# Fitting a helical minibinder to a DUF4304 protein

The surface our binder covers is a patchwork of strand, loop and helix, with valine, leucine and phenylalanine side chains lying among polar and charged ones. It belongs to a DUF4304 domain-containing protein from Paenibacillus.

Here is the target: MRTSEFRKLIKKHLAPTLNEFGFIGTDHHFVKDTKNHVINAIVIQADKNGGSCVVDLGVHLDFLPNTIKEYIPSSKLTVYDCEFRTRLVNELKWFQKNVLRNKEREIWFRYGHTEEESKTVIQEMKDMILSQGTSYFSQFN

And here is the starting binder, 77 residues long: MTRREYRRERREYEAELRRLAPRALVLYQRLQAVARDDGASDEEFGRAFRELLEAIKEYLSVARAADEVEEEERRAQ

The predicted pose of the binder on its target:
């Protein structure tokens, strides 16, 4: 599945949930201004060749400038402006954990070639955002 | 409280925020330096992270107090 096709599925099946939680965005870049100096970001970064993506979380503090000493409004925030960044970890099945080498674990969500396969992956992403993501953002409350 | 008293309190909070923001920036720059240092231990990184997080939480606490003063003034008007 091409990146543009996958982003349409994000817009249809993930964005409504993120919007319900206060994030503004449509398909790969979501920002929530908490109105208490903390800005939360969720970025879905797709492989340019398609077939997989990662989910990055960012926290920006509006009283800190970016690396070029500018103050960035939430509407223009990029991942490079976030002081705190992390990536969701894909929970591996027990078998996969036991056969993985000492290489750093890959945290890519591998979506399939069909809408049904990709919807399953989007549900996994949603579940991890609502669990790991909520926990990560709560540190800054 | 009078409008003059609300303004004085708000200015005091604003002064505190102006003092706290540069401190948070210095701690953030230190955390970045520790993160880039291959010789730094996990304990050094954890300490730098906690120091920054504490400074951020202090800023947010004062900012919430300042917002409460403004809200209280609005209700009194």
């Amino acid at each position: 599945m091409r990146t543009s096709e996958f982003r349409k599925l994000i817009k249809k099946h993930l964005a409504p949930t993120l919007n319900e939680f206060g994030f503004i965005g449509t398909d790969h870049h979501f920002v929530k201004d908490t109105k208490n100096h903390v800005i939360n970001a969720i970025v879905i970064q797709a492989d340019k060749n398609g077939g997989s993506c990662v989910v990055d979380l960012g926290v920006h503090l509006d009283f800190l400038p970016n690396t070029i000493k500018e103050y960035i409004p939430s509407s223009k925030l990029t991942v490079y402006d976030c002081e705190f960044r992390t990536r969701l970890v894909n929970e591996l099945k027990w078998f996969q954990k036991n056969v993985l080498r000492n290489k750093e674990r890959e945290i890519w969500f591998r979506y399939g070639h069909t809408e049904e396969e990709s919807k399953t992956v989007i549900q996994e992403m949603k579940d991890m955002i609502l669990s790991q993501g909520t926990s990560y953002f709560s540190q800054f409350n | 409280m009078t409008r003059r008293e609300y303004r004085r309190e708000r200015r005091e909070y604003e002064a505190e925020l102006r003092r706290l923001a540069p401190r948070a920036l210095v701690l953030y720059q230190r955390l970045q330096a520790v993160a880039r240092d291959d010789g730094a231990s996990d304990e050094e990184f954890g300490r730098a992270f906690r120091e920054l997080l504490e400074a951020i939480k202090e800023y947010l606490s004062v900012a919430r107090a300042a917002d409460e003063v403004e809200e209280e003034e609005r209700r009194a008007q």

The binder meets the target with two helices. We compare each mutant with the template, meaning the best design so far, and every mutation is in the binder. However plausible they look, the structures and binding effects are all predictions, not measurements.

## 1. Phenylalanine 49 to glutamine

We begin on the second helix, where phenylalanine 49 to glutamine is predicted to destabilize the complex. Phe49 rests against the target's Phe84, which glutamine only grazes. The binder's Leu53 picks up contact with Phe84, but apparently cannot make up for the missing ring.

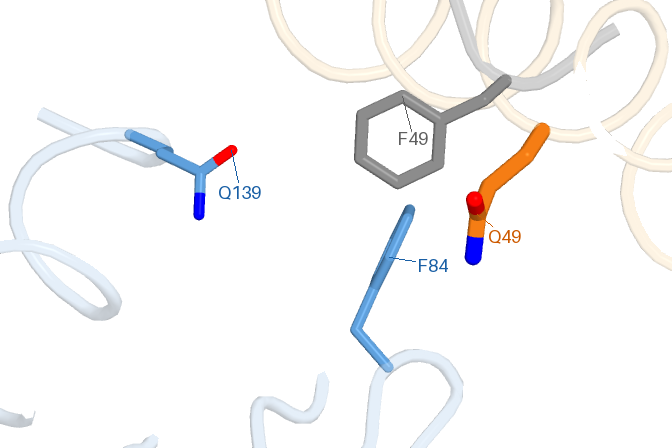
Phenylalanine 49 to glutamine, with the old side chain in gray, the new one in orange, and target residues Phe84 and Gln139 in blue. Only one of the repeated predictions is pictured each time, with dashes for its possible hydrogen bonds; the text goes by what most predictions agree on, which may be fewer bonds.

## 2. Leucine 60 to glutamate

Farther along that helix, leucine 60 to glutamate is computed to be strongly unfavorable. Leu60 sits against the target's Val38, while the mutant cannot be placed reliably on the target. A likely reason is the cost of putting a charge against a nonpolar side chain.

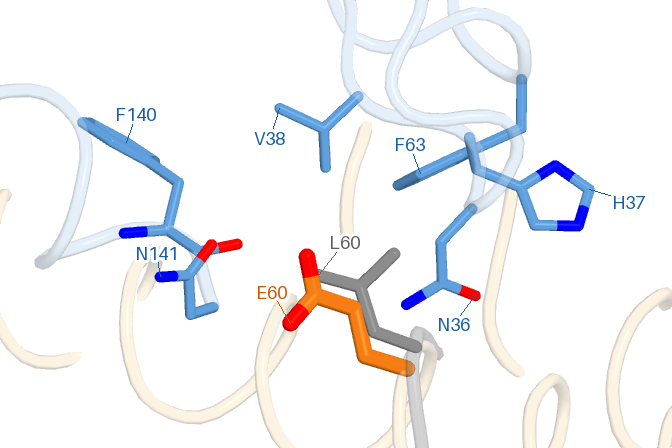
Leucine 60 to glutamate, overlaid on the template's pose near target residues His37, Val38 and Phe140.

## 3. Arginine 64 to phenylalanine

Arginine 64 to phenylalanine is predicted to destabilize the complex severely. Arg64, on the second helix, only brushes the target's Asn36 and Asn141, yet the mutant has no trustworthy pose. Such light contacts do not explain the loss, though an aromatic ring may suit this polar edge poorly.

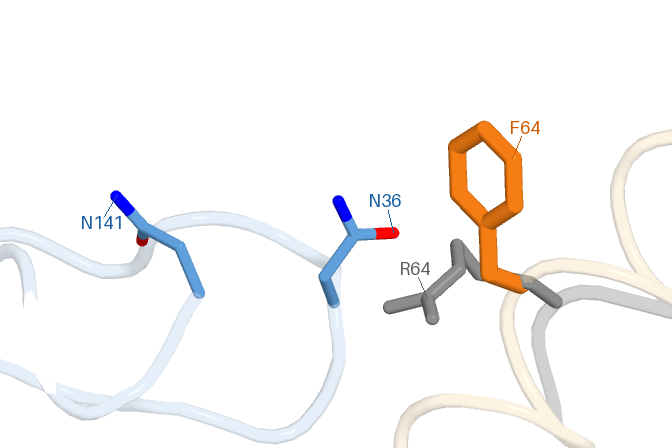
Arginine 64 to phenylalanine beside the target's Asn36 and Asn141.

## 4. Tyrosine 59 to aspartate

Changing tyrosine 59 to aspartate is computed to be highly unfavorable. From the second helix, Tyr59 lies against two target loop residues, His37 and Phe63. With aspartate the binding mode becomes uncertain, presumably because a short, charged group cannot cover those rings as tyrosine does.

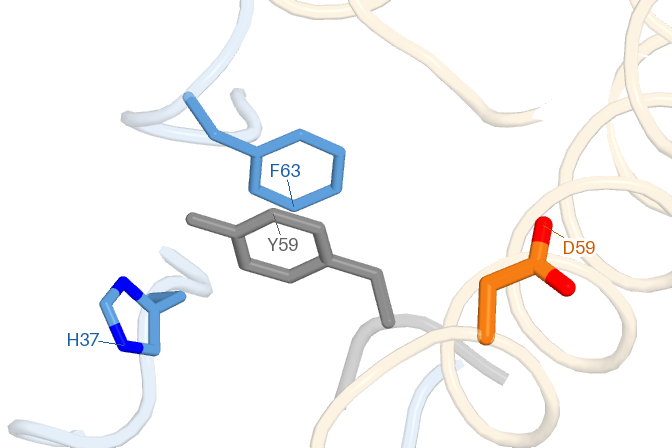
Tyrosine 59 to aspartate, laid onto the template's pose with the target's His37 and Phe63.

## 5. Alanine 63 to leucine

For alanine 63 to leucine, the prediction is a large destabilization. Ala63, also on the second helix, just reaches the target's His37, and the leucine mutant yields no dependable arrangement. We might infer that this spot suits a very small side chain.

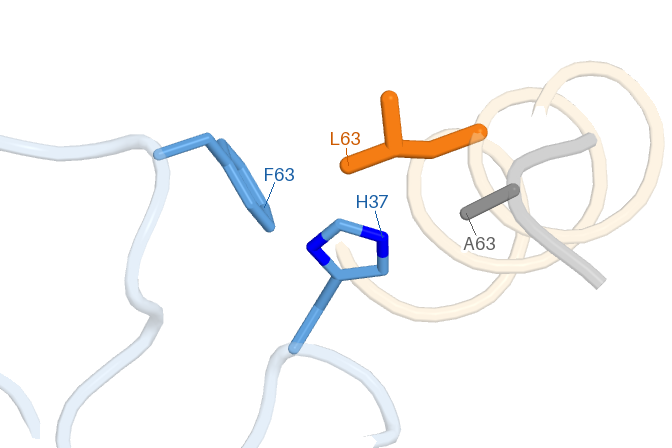
Alanine 63 to leucine near the target's His37 and Phe63.

## 6. Arginine 64 to lysine

Arginine 64 to lysine is predicted to leave stability about the same. The faint contacts with the target's Asn36 and Asn141 go, and lysine finds no lasting partner. Elsewhere, binder Phe49 gains contact with target Trp94, while binder Leu25 loses target Leu64. Arginine's own contacts seem dispensable, but with nothing gained, the template stays.

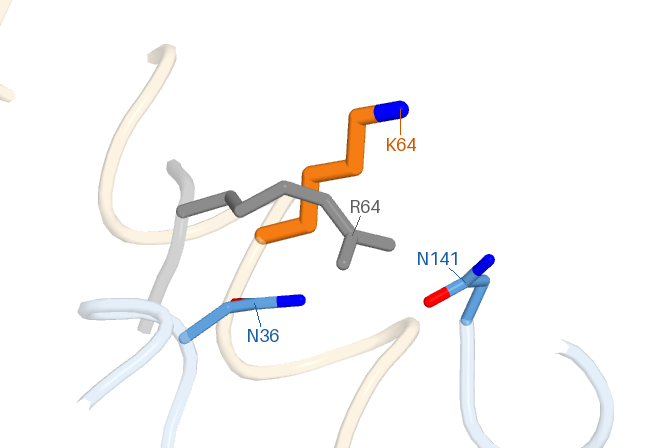
Arginine 64 to lysine with target residues Asn36 and Asn141.

## 7. Isoleucine 56 to methionine and arginine 64 to valine

Together, isoleucine 56 to methionine and arginine 64 to valine are computed to be very unfavorable. Ile56, on the second helix, nestles among the target's Leu61, Phe63 and Phe84, while Arg64 is peripheral. The mutant's placement is uncertain. Methionine may fit that cluster poorly, or valine may be unsuited to the polar edge, and we cannot separate the two.

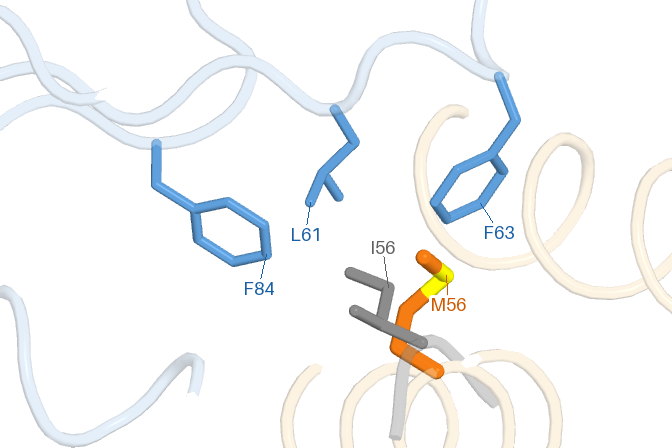
Isoleucine 56 to methionine, overlaid on the template's pose among the target's Leu61, Phe63 and Phe84.

## 8. Arginine 64 to glutamine

Arginine 64 to glutamine is computed to be roughly neutral, so we keep the template. Glutamine still brushes the target's Asn36, though no longer Asn141. Since lysine and glutamine are tolerated and phenylalanine is not, a flexible polar side chain seems to matter more here than a positive charge.

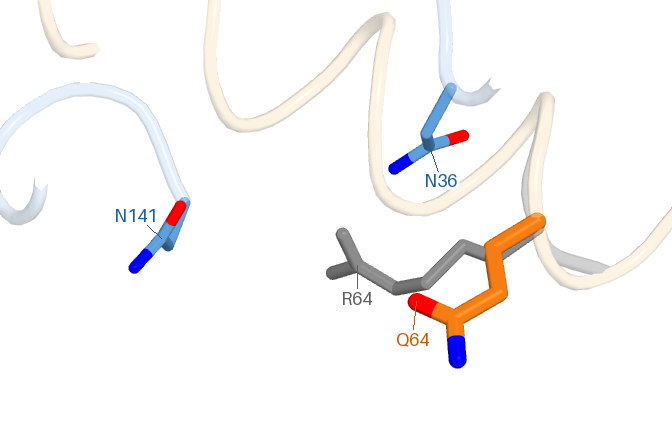
Arginine 64 to glutamine alongside the target's Asn36 and Asn141.

## 9. Leucine 53 to lysine and leucine 60 to glutamate

Pairing leucine 53 to lysine with leucine 60 to glutamate is predicted to destabilize the complex greatly. In the template these leucines meet the target's Phe140 and Val38, respectively. With both replaced by charged residues, no reliable pose emerges. The glutamate is already damaging alone, so we learn little about the lysine.

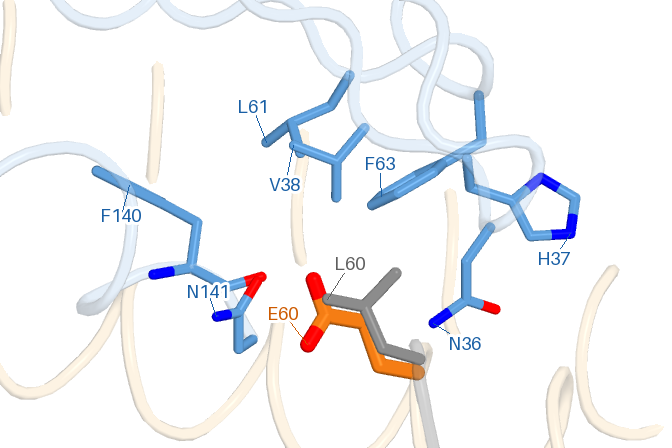
Leucine 60 to glutamate in the double mutant, laid onto the template's pose near the target's Val38, Leu61 and Phe140.

## 10. Leucine 53 to methionine and alanine 63 to valine

Leucine 53 to methionine plus alanine 63 to valine is computed to be strongly unfavorable. The original residues face the target's Phe140 and His37, and although both replacements are nonpolar, the binder can no longer be positioned with confidence. Extra bulk at binder position 63 would echo the leucine result there, but methionine may contribute too.

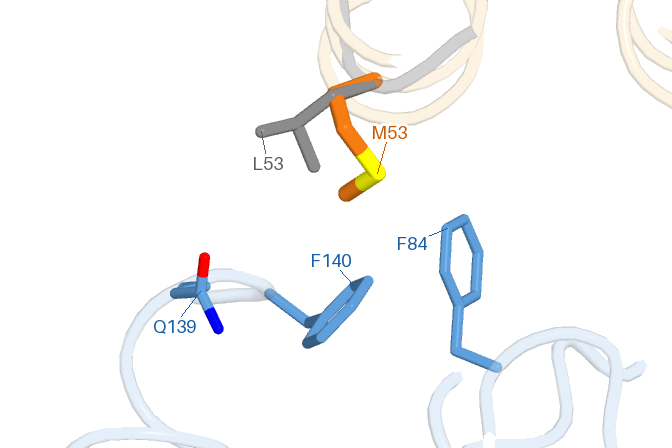
Leucine 53 to methionine, superimposed on the template's pose with the target's Phe84, Gln139 and Phe140.

## 11. Tyrosine 28 to phenylalanine

On the first helix, tyrosine 28 to phenylalanine is predicted to destabilize the complex sharply. Tyr28 leans on the target's Glu83, and removing just its hydroxyl leaves the pose in doubt. That suggests a polar role for the hydroxyl, although the template's contacts show no hydrogen bond to account for it.

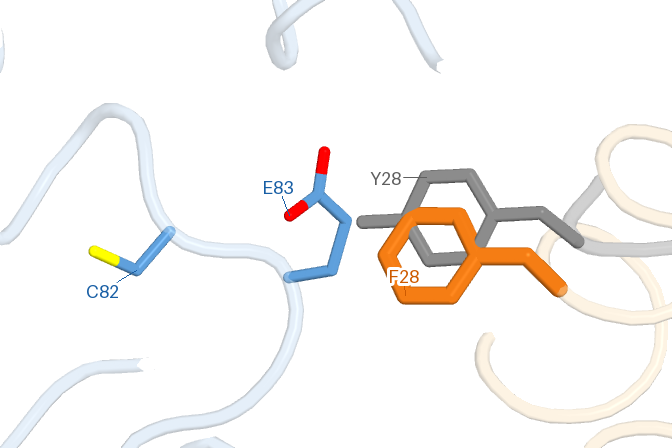
Tyrosine 28 to phenylalanine beside the target's Cys82 and Glu83.

## 12. Leucine 53 to tryptophan and alanine 63 to serine

The combination of leucine 53 to tryptophan and alanine 63 to serine is computed to be highly unfavorable. Trp53 keeps the contact with the target's Phe140 and adds Gln139, while Ser63 turns a light touch on the target's His37 into a hydrogen bond. These contacts do not explain the loss, and they remind us that a busier interface need not be a better one.

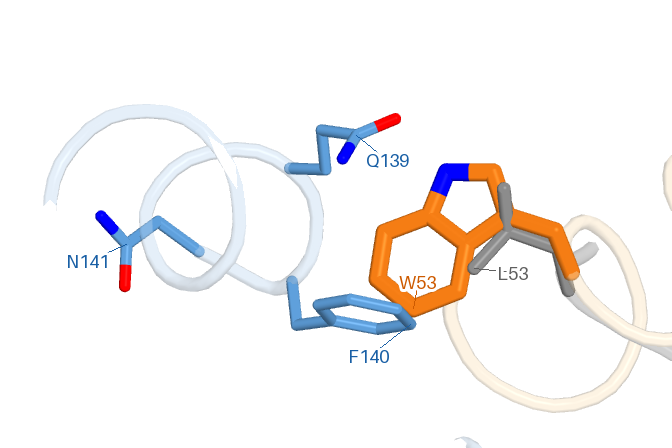
Leucine 53 to tryptophan with the target's Gln139, Phe140 and Asn141.

## 13. Tyrosine 59 to arginine and leucine 60 to phenylalanine

With tyrosine 59 to arginine and leucine 60 to phenylalanine, we get a large predicted destabilization. The original pair covers the target's His37, Phe63 and Val38, whereas the mutant has no convincing placement. Either the new charge or the bulkier ring could spoil that fit.

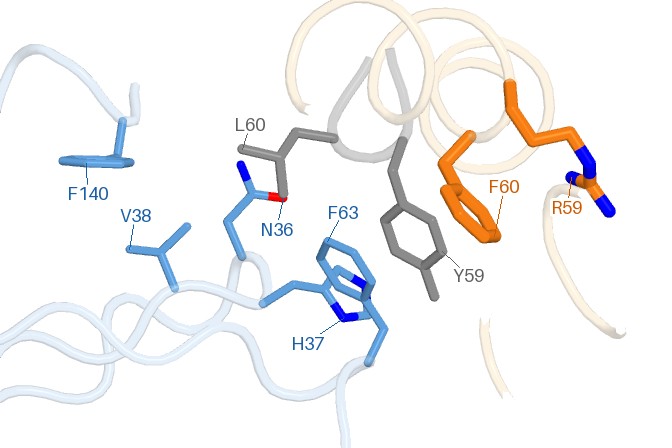
Tyrosine 59 to arginine and leucine 60 to phenylalanine, overlaid on the template's pose near the target's His37, Val38 and Phe63.

## 14. Leucine 25 to glutamine

Leucine 25 to glutamine is predicted to stabilize the complex. On the first helix, Leu25 lies against the target's Leu64 and Pro65. Glutamine keeps the Leu64 contact and forms a hydrogen bond to the backbone of target Phe63. Nearby, binder Ala24 now meets Phe63, and binder Tyr28 reaches Leu64 and Pro65.

Loops often leave backbone groups available for hydrogen bonding, so an amide may help the helix settle against this one. This mutant becomes the template.

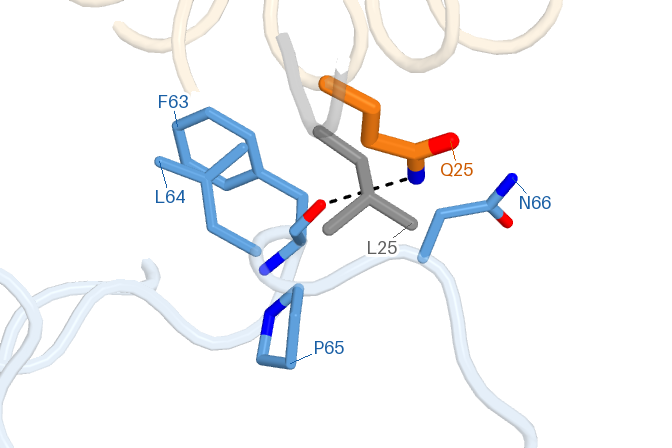
Leucine 25 to glutamine beside the target's Phe63, Leu64, Pro65 and Asn66.

## 15. Alanine 24 to valine and lysine 57 to arginine

Adding alanine 24 to valine and lysine 57 to arginine is computed to be favorable. Val24 stays on the target's Phe63, offering more nonpolar surface than alanine. On the second helix, Lys57 only skims the target's Gln139 and Asn141, whereas arginine hydrogen-bonds to the backbone of both.

Other contacts rearrange. Binder Tyr28 leaves the target's Leu64 and Pro65, meets Phe84 and hydrogen-bonds to the Glu83 backbone. Binder Phe49 gains target Phe140, and binder Gln25 loses its hydrogen bond. Either mutation or both could be responsible for the gain, and both enter the template.

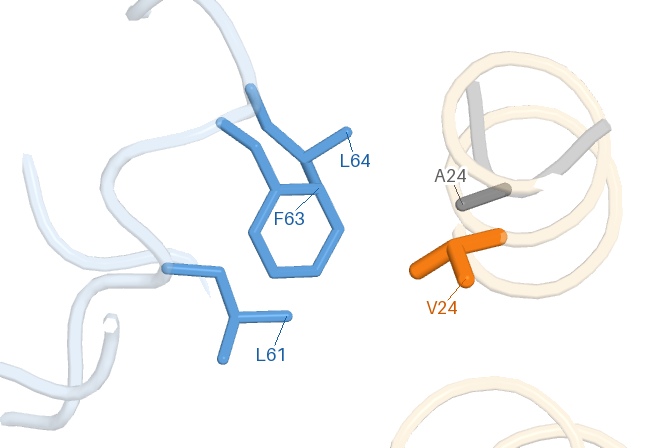
Alanine 24 to valine near the target's Leu61, Phe63 and Leu64.

## 16. Leucine 52 to alanine and alanine 63 to arginine

Leucine 52 to alanine with alanine 63 to arginine is predicted to destabilize the complex severely. Leu52, on the second helix, presses on the target's Phe84, which alanine hardly reaches, while Arg63 makes fuller contact with the target's His37.

The binder shifts. Its Leu31 and Phe49 move onto target Phe84 and its Leu53 onto Gln139, but its Tyr28 loses the bond to Glu83 and its Tyr59 leaves His37. A gap at one site, crowding at the other, or both could be the cause.

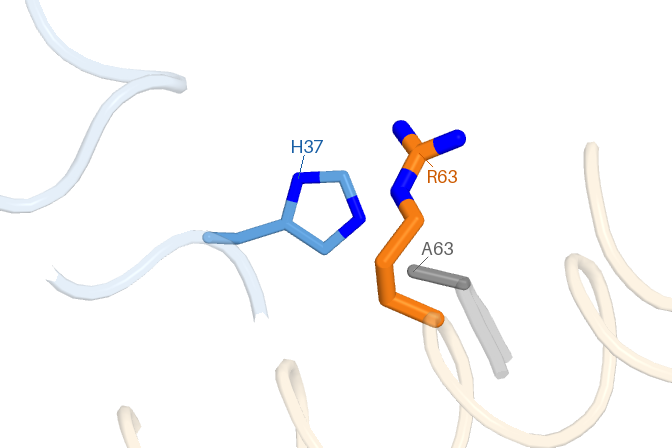
Alanine 63 to arginine next to the target's His37.

## 17. Aspartate 42 to methionine

Aspartate 42 to methionine is computed to be unfavorable. Asp42, on the second helix, forms a salt bridge with the target's Lys97, while methionine merely grazes Asn98. Binder Phe49 also trades target Phe140 for Phe84, and binder Leu60 gains target Asn141. The lost charge pair is the simplest explanation, and the template keeps its aspartate.

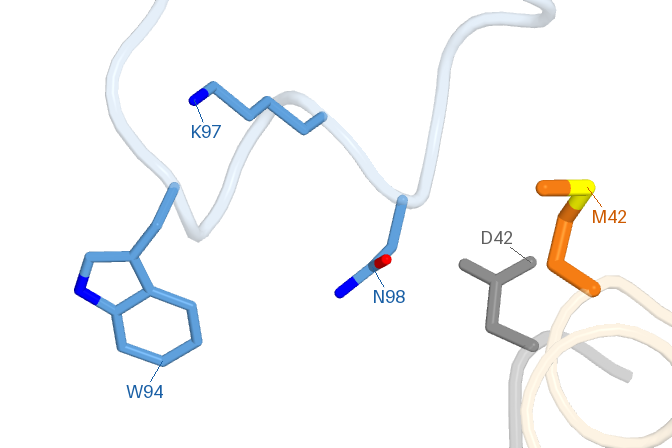
Aspartate 42 to methionine with the target's Trp94, Lys97 and Asn98.

## What this target asks of a binder

The best design is mutant 15, which carries leucine 25 to glutamine, alanine 24 to valine and lysine 57 to arginine. Its complex is predicted to be far more stable than the starting one, and its interface is modelled with confidence.

Here is its sequence: MTRREYRRERREYEAELRRLAPRVQVLYQRLQAVARDDGASDEEFGRAFRELLEAIREYLSVARAADEVEEEERRAQ

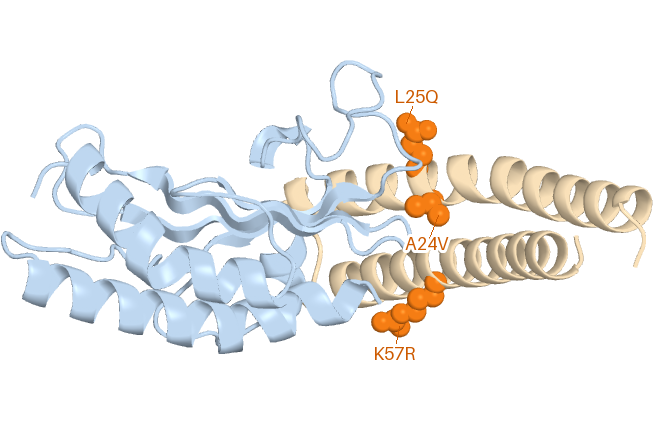
The whole final complex, with the target in pale blue, the binder in pale orange, and the side chains that differ from the start as orange spheres.

The predictions favor a nonpolar face along the binder's second helix. Phe49 covers the target's Val99 and Phe140, Leu52 its Phe84, Leu53 its Phe140, Ile56 its Leu61 and Phe84, Tyr59 its His37 and Phe63, and Leu60 its Val38. Single mutations support aromatic rings at 49 and 59 and a nonpolar residue at 60, while the evidence for 52, 53 and 56 comes only from paired changes. The binder's Leu31 and Phe45 also meet the target's Leu100, but remain untested.

Around that face, the predictions favor specific polar residues on the binder: glutamine at 25 by the target's Leu64, tyrosine with its hydroxyl at 28 by Glu83, and aspartate at 42 opposite Lys97. Valine at 24 and arginine at 57 are favored as a pair, one resting on a target ring and the other bonding to target backbone.

On the same predictions, we should avoid putting charged or polar residues into the nonpolar face, enlarging the binder's Ala63, or placing a hydrophobic side chain at its position 64, where arginine, lysine and glutamine serve about equally well.